# Nanobody design against an integrase arm-type DNA-binding domain

A phenylalanine on a strand of the target was the landmark of this site, lying within reach of all three CDRs of the starting nanobody. Around it were a helix bearing leucines and a lysine, and a loop carrying a glutamate. The target was an integrase arm-type DNA-binding domain-containing protein from Alteromonadales, possibly a single domain of it.

Target: MPRITKPLTATEVKNAKPKEKEYRLSDGQGLQLRVLPSGSKQWQLNYYRPTNGKRANFNLGRFPDVNLAQARKSSLLTKELIAQGIAGREHTLVNL

Starting nanobody: EVQLVESGGGLVQAGGSLRLSCVASGIDLRKTVMAWYRQPPGNERDWVATIILDDLLYADSVKGRFTVSRDNAKNTLYLQMNSLEPEDTATYYCWDVLKKIWGQGTLVTVSS

All structures here were predicted, and every outcome came from computed assessments of their interfaces rather than from measurement. Numbering runs sequentially along each chain, not by an antibody scheme. All mutations were in the nanobody, and each variant was built on and compared with the template, the best design up to that point.

1. The first variant combined T32V, Y58N, V97W and K100Q. Thr32 had grazed the target's Phe58, and Tyr58 its Gly85 and Gly88; Val97 had packed on its Leu81, and Lys100 on its Lys73. The variant underperformed badly in silico. No reliable pose emerged, so the starting design remained the template. Tryptophan may have been too bulky beside the helix, though any of the four could have been responsible.

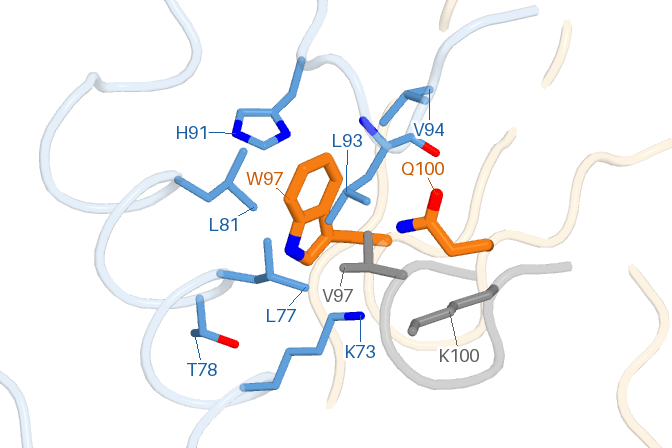
V97W and K100Q near target Lys73, Leu77 and Leu81, with old side chains gray, new ones orange and target residues blue. Dashes in these pictures mark polar contacts in a single prediction; the description keeps to bonds found in a majority of the models.

2. T32H, V33I, L53R and L57F came next. Thr32 and Val33 had met the target's Phe58, Leu53 its Tyr47 and Phe58, and Leu57 its Pro50 and Gly85. The set ranked far lower and could not be placed with confidence. One possible cost was putting a charged arginine against two aromatic rings in place of leucine.

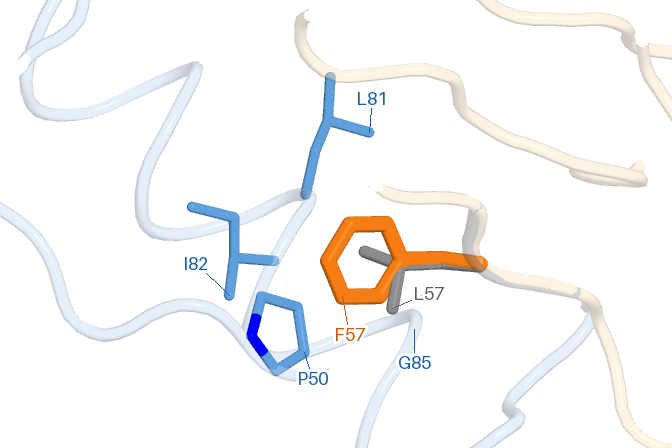
L57F, overlaid on the template's pose, with target Pro50, Ile82 and Gly85.

3. T32I alone changed a CDR1 residue that only brushed the target's Phe58. It was predicted to be very harmful, and the binding mode became uncertain. So faint an original contact does not explain the loss.

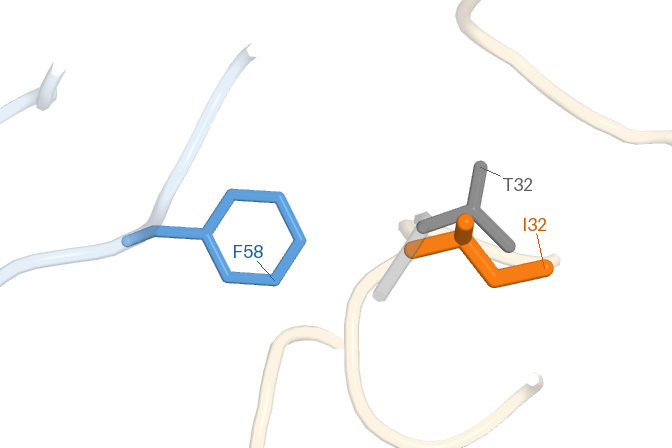
T32I, overlaid on the template's pose, with target Phe58.

4. L53I, L57W and Y58P altered CDR2 residues lying along the target's Tyr47, Phe58, Pro50 and Gly85. With them came L98F in CDR3, where leucine had packed on its Phe58, Leu60 and Ser74. The combination was computed to be strongly unfavorable, with no dependable pose. Proline could have disturbed the backbone, or the new rings could have crowded the interface.

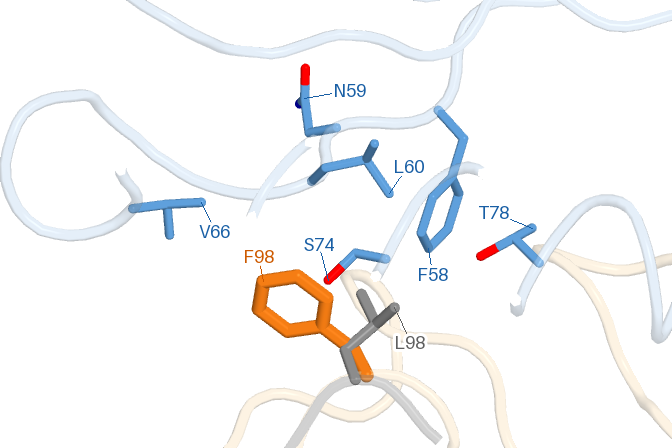
L98F, overlaid on the template's pose, with target Phe58, Leu60 and Ser74.

5. L53V and Y58E accompanied L98F. Both leucines had rested on the target's Phe58, while Tyr58 had skimmed its Gly85 and Gly88. This variant ranked far below the template and had no convincing placement. Shrinking one leucine and enlarging the other may have spoiled the fit around that ring.

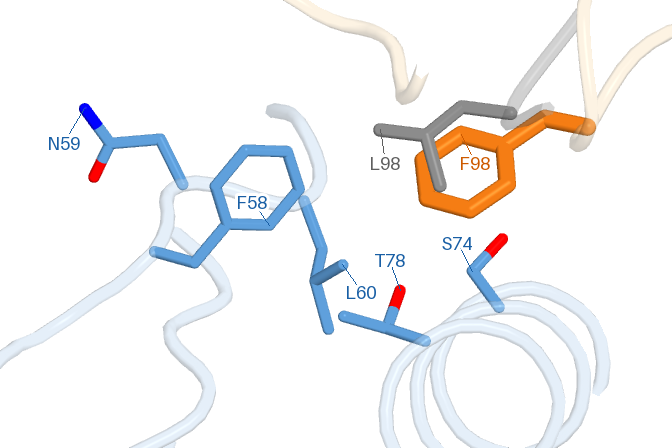
L98F beside target Phe58, Leu60 and Ser74.

6. K100H replaced the CDR3 lysine that had lain against the target's like-charged Lys73. It outperformed the starting design in silico and became the template. His100 made no steady contact; Val97 gained the target's Leu77, and Leu53 lost its Tyr47. A mostly neutral histidine probably relieved the repulsion between two positive charges.

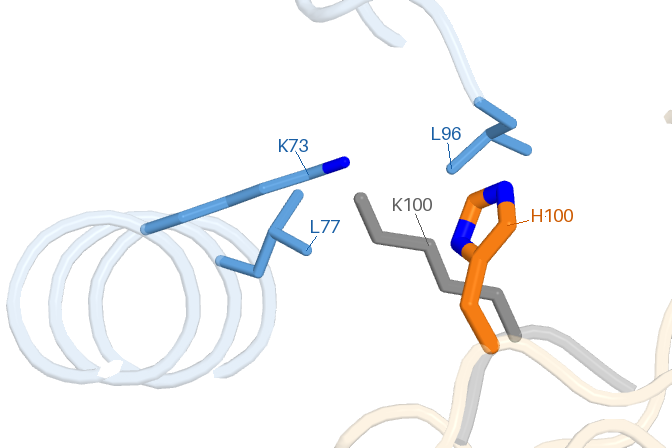
K100H with target Lys73, Leu77 and Leu96.

7. T32I, Y58W and V97A were tried together. Thr32 and Tyr58 had been marginal contacts, whereas Val97 had packed on the target's Leu77 and Leu81. The prediction was strongly unfavorable, without a trustworthy pose. Alanine offers less nonpolar surface, but T32I had already been damaging alone and may have sufficed.

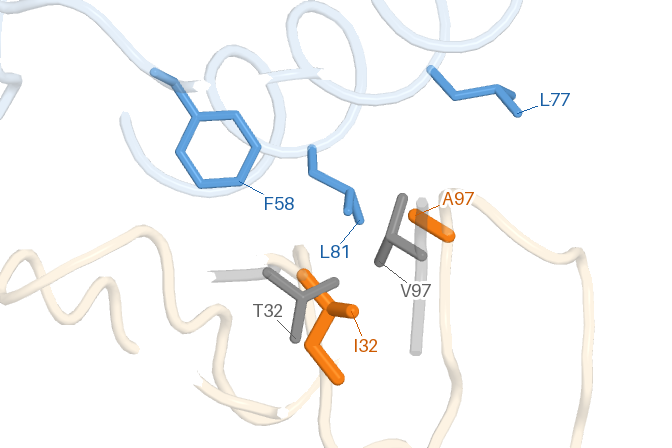
V97A and T32I with target Phe58, Leu77 and Leu81.

8. T32H and M34L in CDR1 were joined by L57M in CDR2. Thr32 had grazed the target's Phe58, Met34 had no steady partner, and Leu57 had packed on its Pro50 and Gly85. The variant ranked higher, and all three mutations were carried forward. His32 and Leu34 added no contacts, but Met57 also reached the target's Ile82. Ala35 gained its Leu81, while Val97 lost that residue and Leu98 lost its Ser74. Methionine's longer, flexible chain plausibly filled the nonpolar patch better, although it was not tested alone.

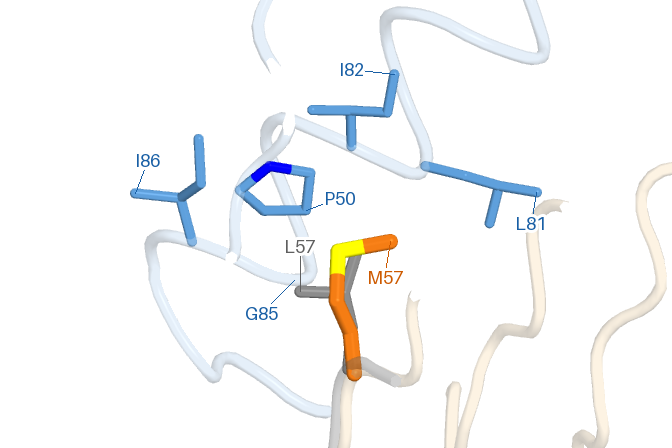
L57M with target Pro50, Ile82 and Gly85.

9. This variant carried L29I, L34M, M57H and H100F. Neither leucine had a steady target contact; Met57 had lain on the target's Pro50, Ile82 and Gly85, and His100 by now touched its Lys73. The set was predicted to be very harmful and left the pose unresolved. A polar ring at position 57 may have suited that nonpolar patch poorly.

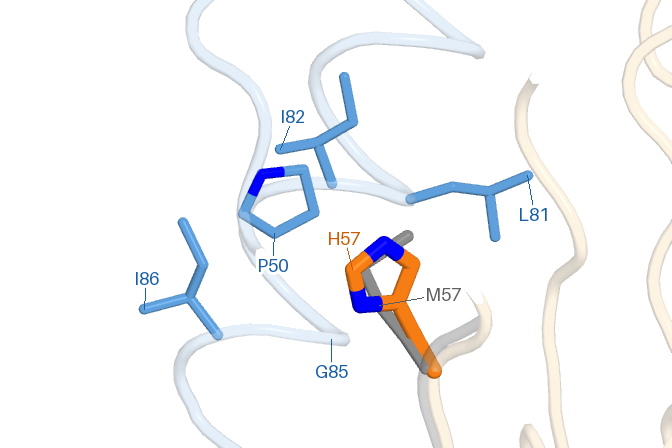
M57H, overlaid on the template's pose, with target Pro50, Ile82 and Gly85.

10. I52F, M57Y, W95L and V97P changed four nonpolar contacts. Ile52 had bridged the target's Phe58 and Ile82, Met57 had covered its Pro50, Ile82 and Gly85, Trp95 its Leu77 and Leu81, and Val97 its Leu77. The result ranked much lower, with no credible pose. Adding bulk in CDR2 while removing it from CDR3 probably upset the fit.

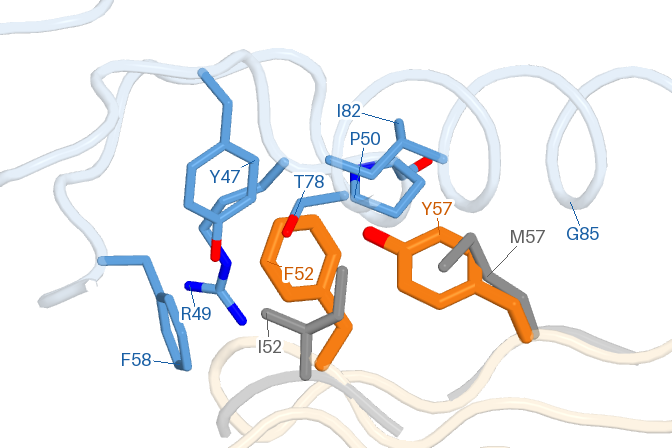
I52F and M57Y, overlaid on the template's pose, with target Pro50, Phe58 and Ile82.

11. M57N alone replaced the methionine on the target's Pro50, Ile82 and Gly85. It underperformed severely in silico, and the complex could not be modelled confidently. A short, polar amide presumably could not cover a surface that both leucine and methionine had packed against.

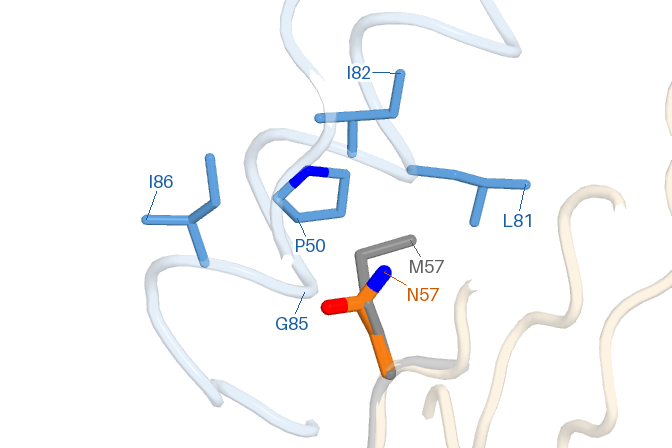
M57N, overlaid on the template's pose, with target Pro50, Ile82 and Gly85.

12. D55T, M57H, V97K and L98Y were combined. Asp55 had formed a salt bridge with the target's Arg49 and a hydrogen bond with its Thr51. Met57, Val97 and Leu98 had packed on its Ile82, Leu77 and Phe58 respectively, among other residues. The variant was computed to be highly unfavorable and lacked a reliable pose. Losing the charge pair and making three nonpolar contacts more polar were both plausible causes.

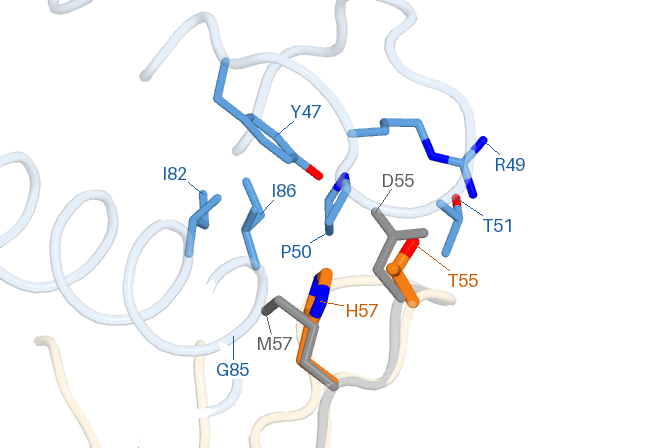
D55T and M57H, overlaid on the template's pose, with target Arg49, Thr51 and Ile82.

13. H32P, I52V, W95F and V97I followed. His32 had brushed the target's Phe58, Ile52 had packed on its Phe58 and Ile82, and Trp95 and Val97 had shared its Leu77. The template ranked far above this variant, whose placement was uncertain. Smaller side chains at 52 and 95 may have left gaps, or proline may have bent CDR1.

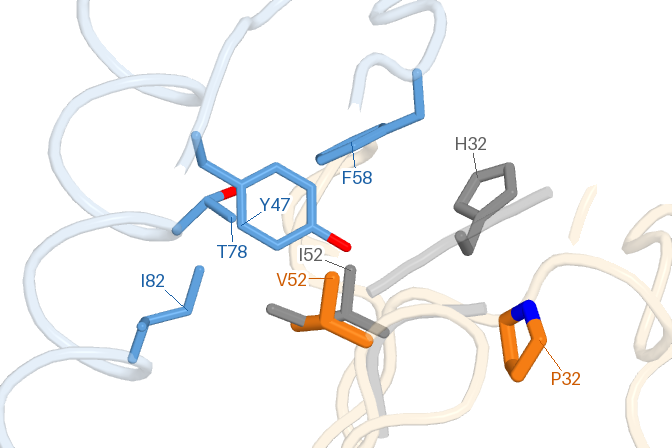
I52V and H32P with target Tyr47, Phe58 and Ile82.

14. T50I changed a CDR2 threonine that packed on the target's Leu81. The mutation was computed to be strongly unfavorable. Ile50 still met that leucine, but Ala35 lost it and Met57 lost the target's Ile82. In the framework, Trp47 gave up its backbone hydrogen bond with the target's Glu90, while Trp47 and Asp46 gained bonds to the target backbone at Arg89 and His91 respectively. The larger side chain seems to have nudged the nanobody out of position.

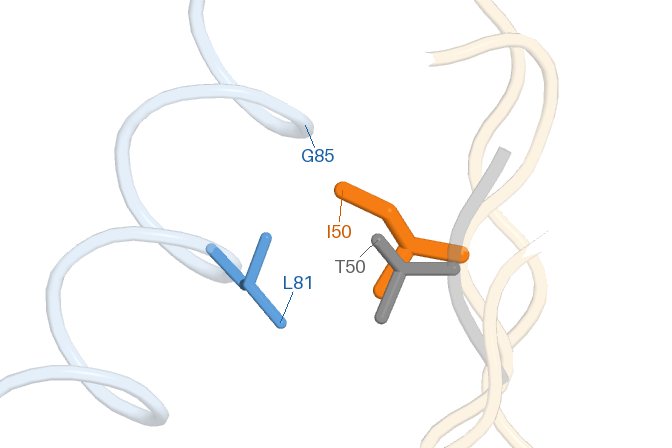
T50I with target Leu81 and Gly85.

15. K31V, L53W, V97Q and H100E spanned all three CDRs. Lys31 had skimmed the target's Phe58 and Asn59, and Leu53, Val97 and His100 had packed on its Phe58, Leu77 and Lys73 respectively. The variant underperformed by a wide margin in silico and gave no firm pose. Glutamate could in principle have paired with the lysine, but any benefit may have been masked by the other mutations.

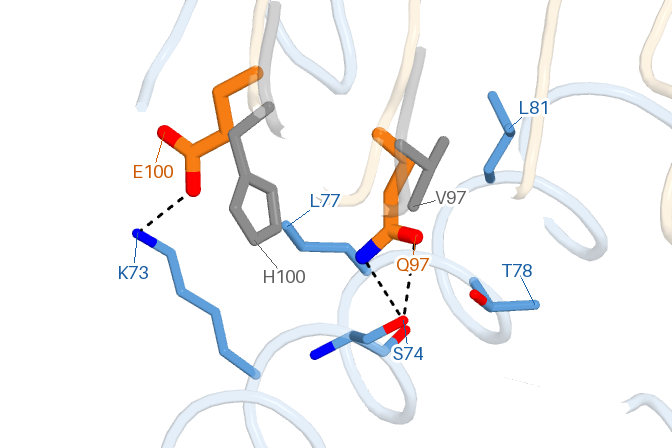
V97Q and H100E with target Lys73, Leu77 and Leu81.

16. H32Y, I52M, D55Q and H100Q were made together. His32 and Ile52 had met the target's Phe58, Asp55 had paired with its Arg49, and His100 had touched its Lys73. These mutations were predicted to be very harmful, leaving the binding mode unclear. Glutamine cannot form the salt bridge, which may account for part of the drop.

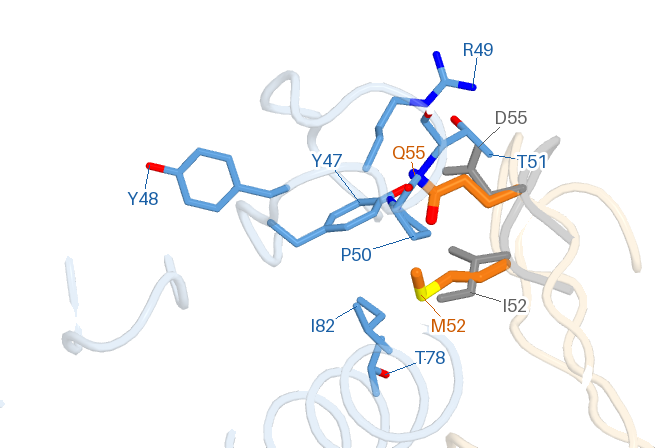
I52M and D55Q, overlaid on the template's pose, with target Arg49, Thr51 and Ile82.

17. Y58R replaced a CDR2 tyrosine that only just reached the target's Gly88. It ranked much lower. Arg58 kept the same faint contact, and Ala35 lost the target's Leu81. The contacts hardly explain so large a change; the tyrosine may have supported the nanobody's own structure.

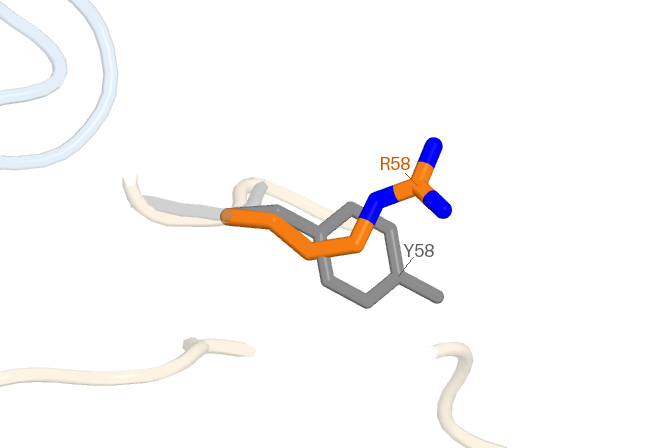
Y58R, with no target residue close enough to be drawn.

18. Y58K came with V97L and L98F. Tyr58 had grazed the target's Gly88, Val97 had packed on its Leu77, and Leu98 on its Phe58 and Leu60. The outcome was strongly unfavorable in silico, with no dependable pose. Lysine may have shared arginine's drawback at 58, and L98F, never tested alone, remained another suspect.

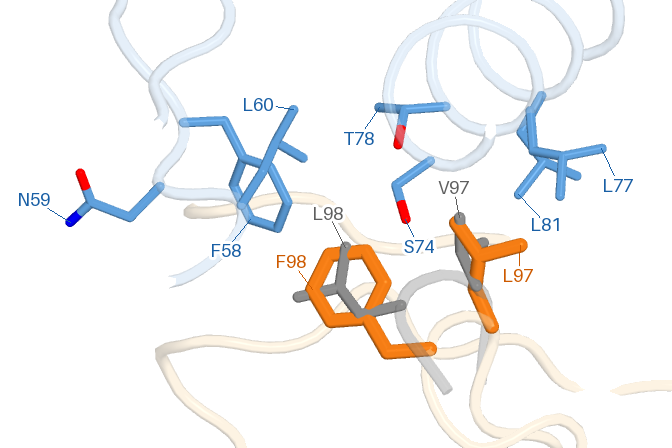
L98F and V97L with target Phe58, Leu60 and Leu77.

19. D28T, V33I, D54S and H100M were introduced together. Asp28 had no steady contact, Val33 had packed on the target's Phe58, Asp54 had barely reached its Arg49, and His100 had lain on its Lys73. The variant outperformed the template in silico and replaced it. Thr28 made no steady contact, but Ile33 added the target's Thr78 and Ser54 hydrogen-bonded to its Arg49. Met100 spanned its Lys73 and Leu77, while Val97 lost the latter. Fuller packing and the new hydrogen bond were likely contributors, though none was isolated.

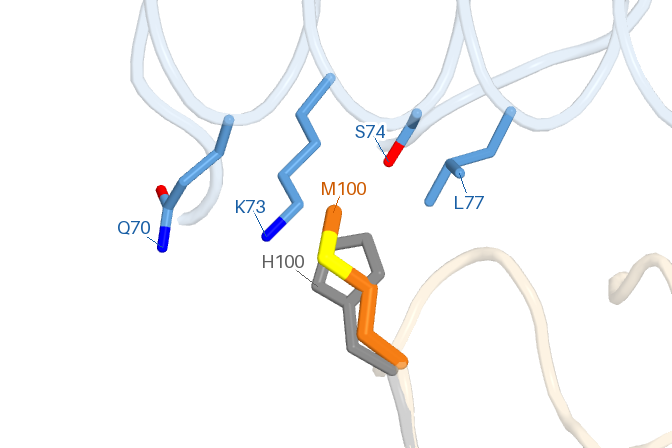
H100M with target Gln70, Lys73, Ser74 and Leu77.

That variant was the best overall, carrying D28T, T32H, V33I, M34L, D54S, L57M and K100M relative to the start. It ranked far higher than the starting nanobody, although its predicted interface was only moderately confident.

Final nanobody: EVQLVESGGGLVQAGGSLRLSCVASGITLRKHILAWYRQPPGNERDWVATIILSDLMYADSVKGRFTVSRDNAKNTLYLQMNSLEPEDTATYYCWDVLKMIWGQGTLVTVSS

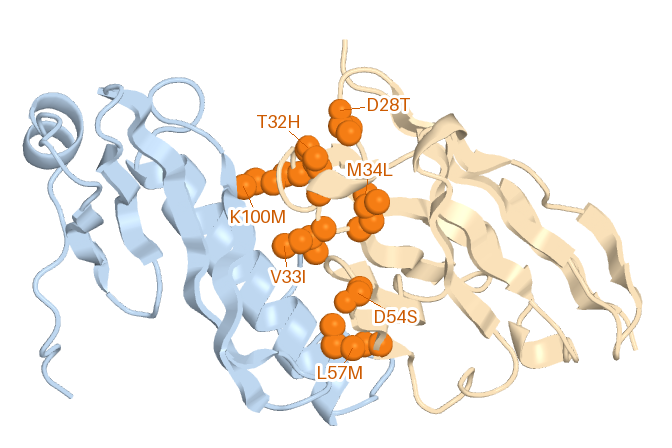
The final complex, with the target pale blue, the nanobody pale orange and side chains that differ from the start as orange spheres.

The predictions favored aliphatic side chains around the target's Phe58, supplied by nanobody Ile33, Ile52, Leu53 and Leu98. They also favored a flexible nonpolar residue at 57 over the target's Pro50, Ile82 and Gly85, and an uncharged one at 100 beside its Lys73. Nanobody Trp95 covered the target's Leu77, Leu81 and Leu96. Polar anchors came from Asp55 and Ser54 at the target's Arg49, and from framework Arg38, Trp47 and Ser61 at its Glu90.

The clearest things to avoid, each isolated by a single mutation, were lysine at 100, isoleucine at 32 or 50, asparagine at 57 and arginine in place of nanobody Tyr58. Aromatic residues at 57 or 98 and replacements of Asp55 or Val97 appeared only in low-ranking combinations, so the computed case against them was weaker.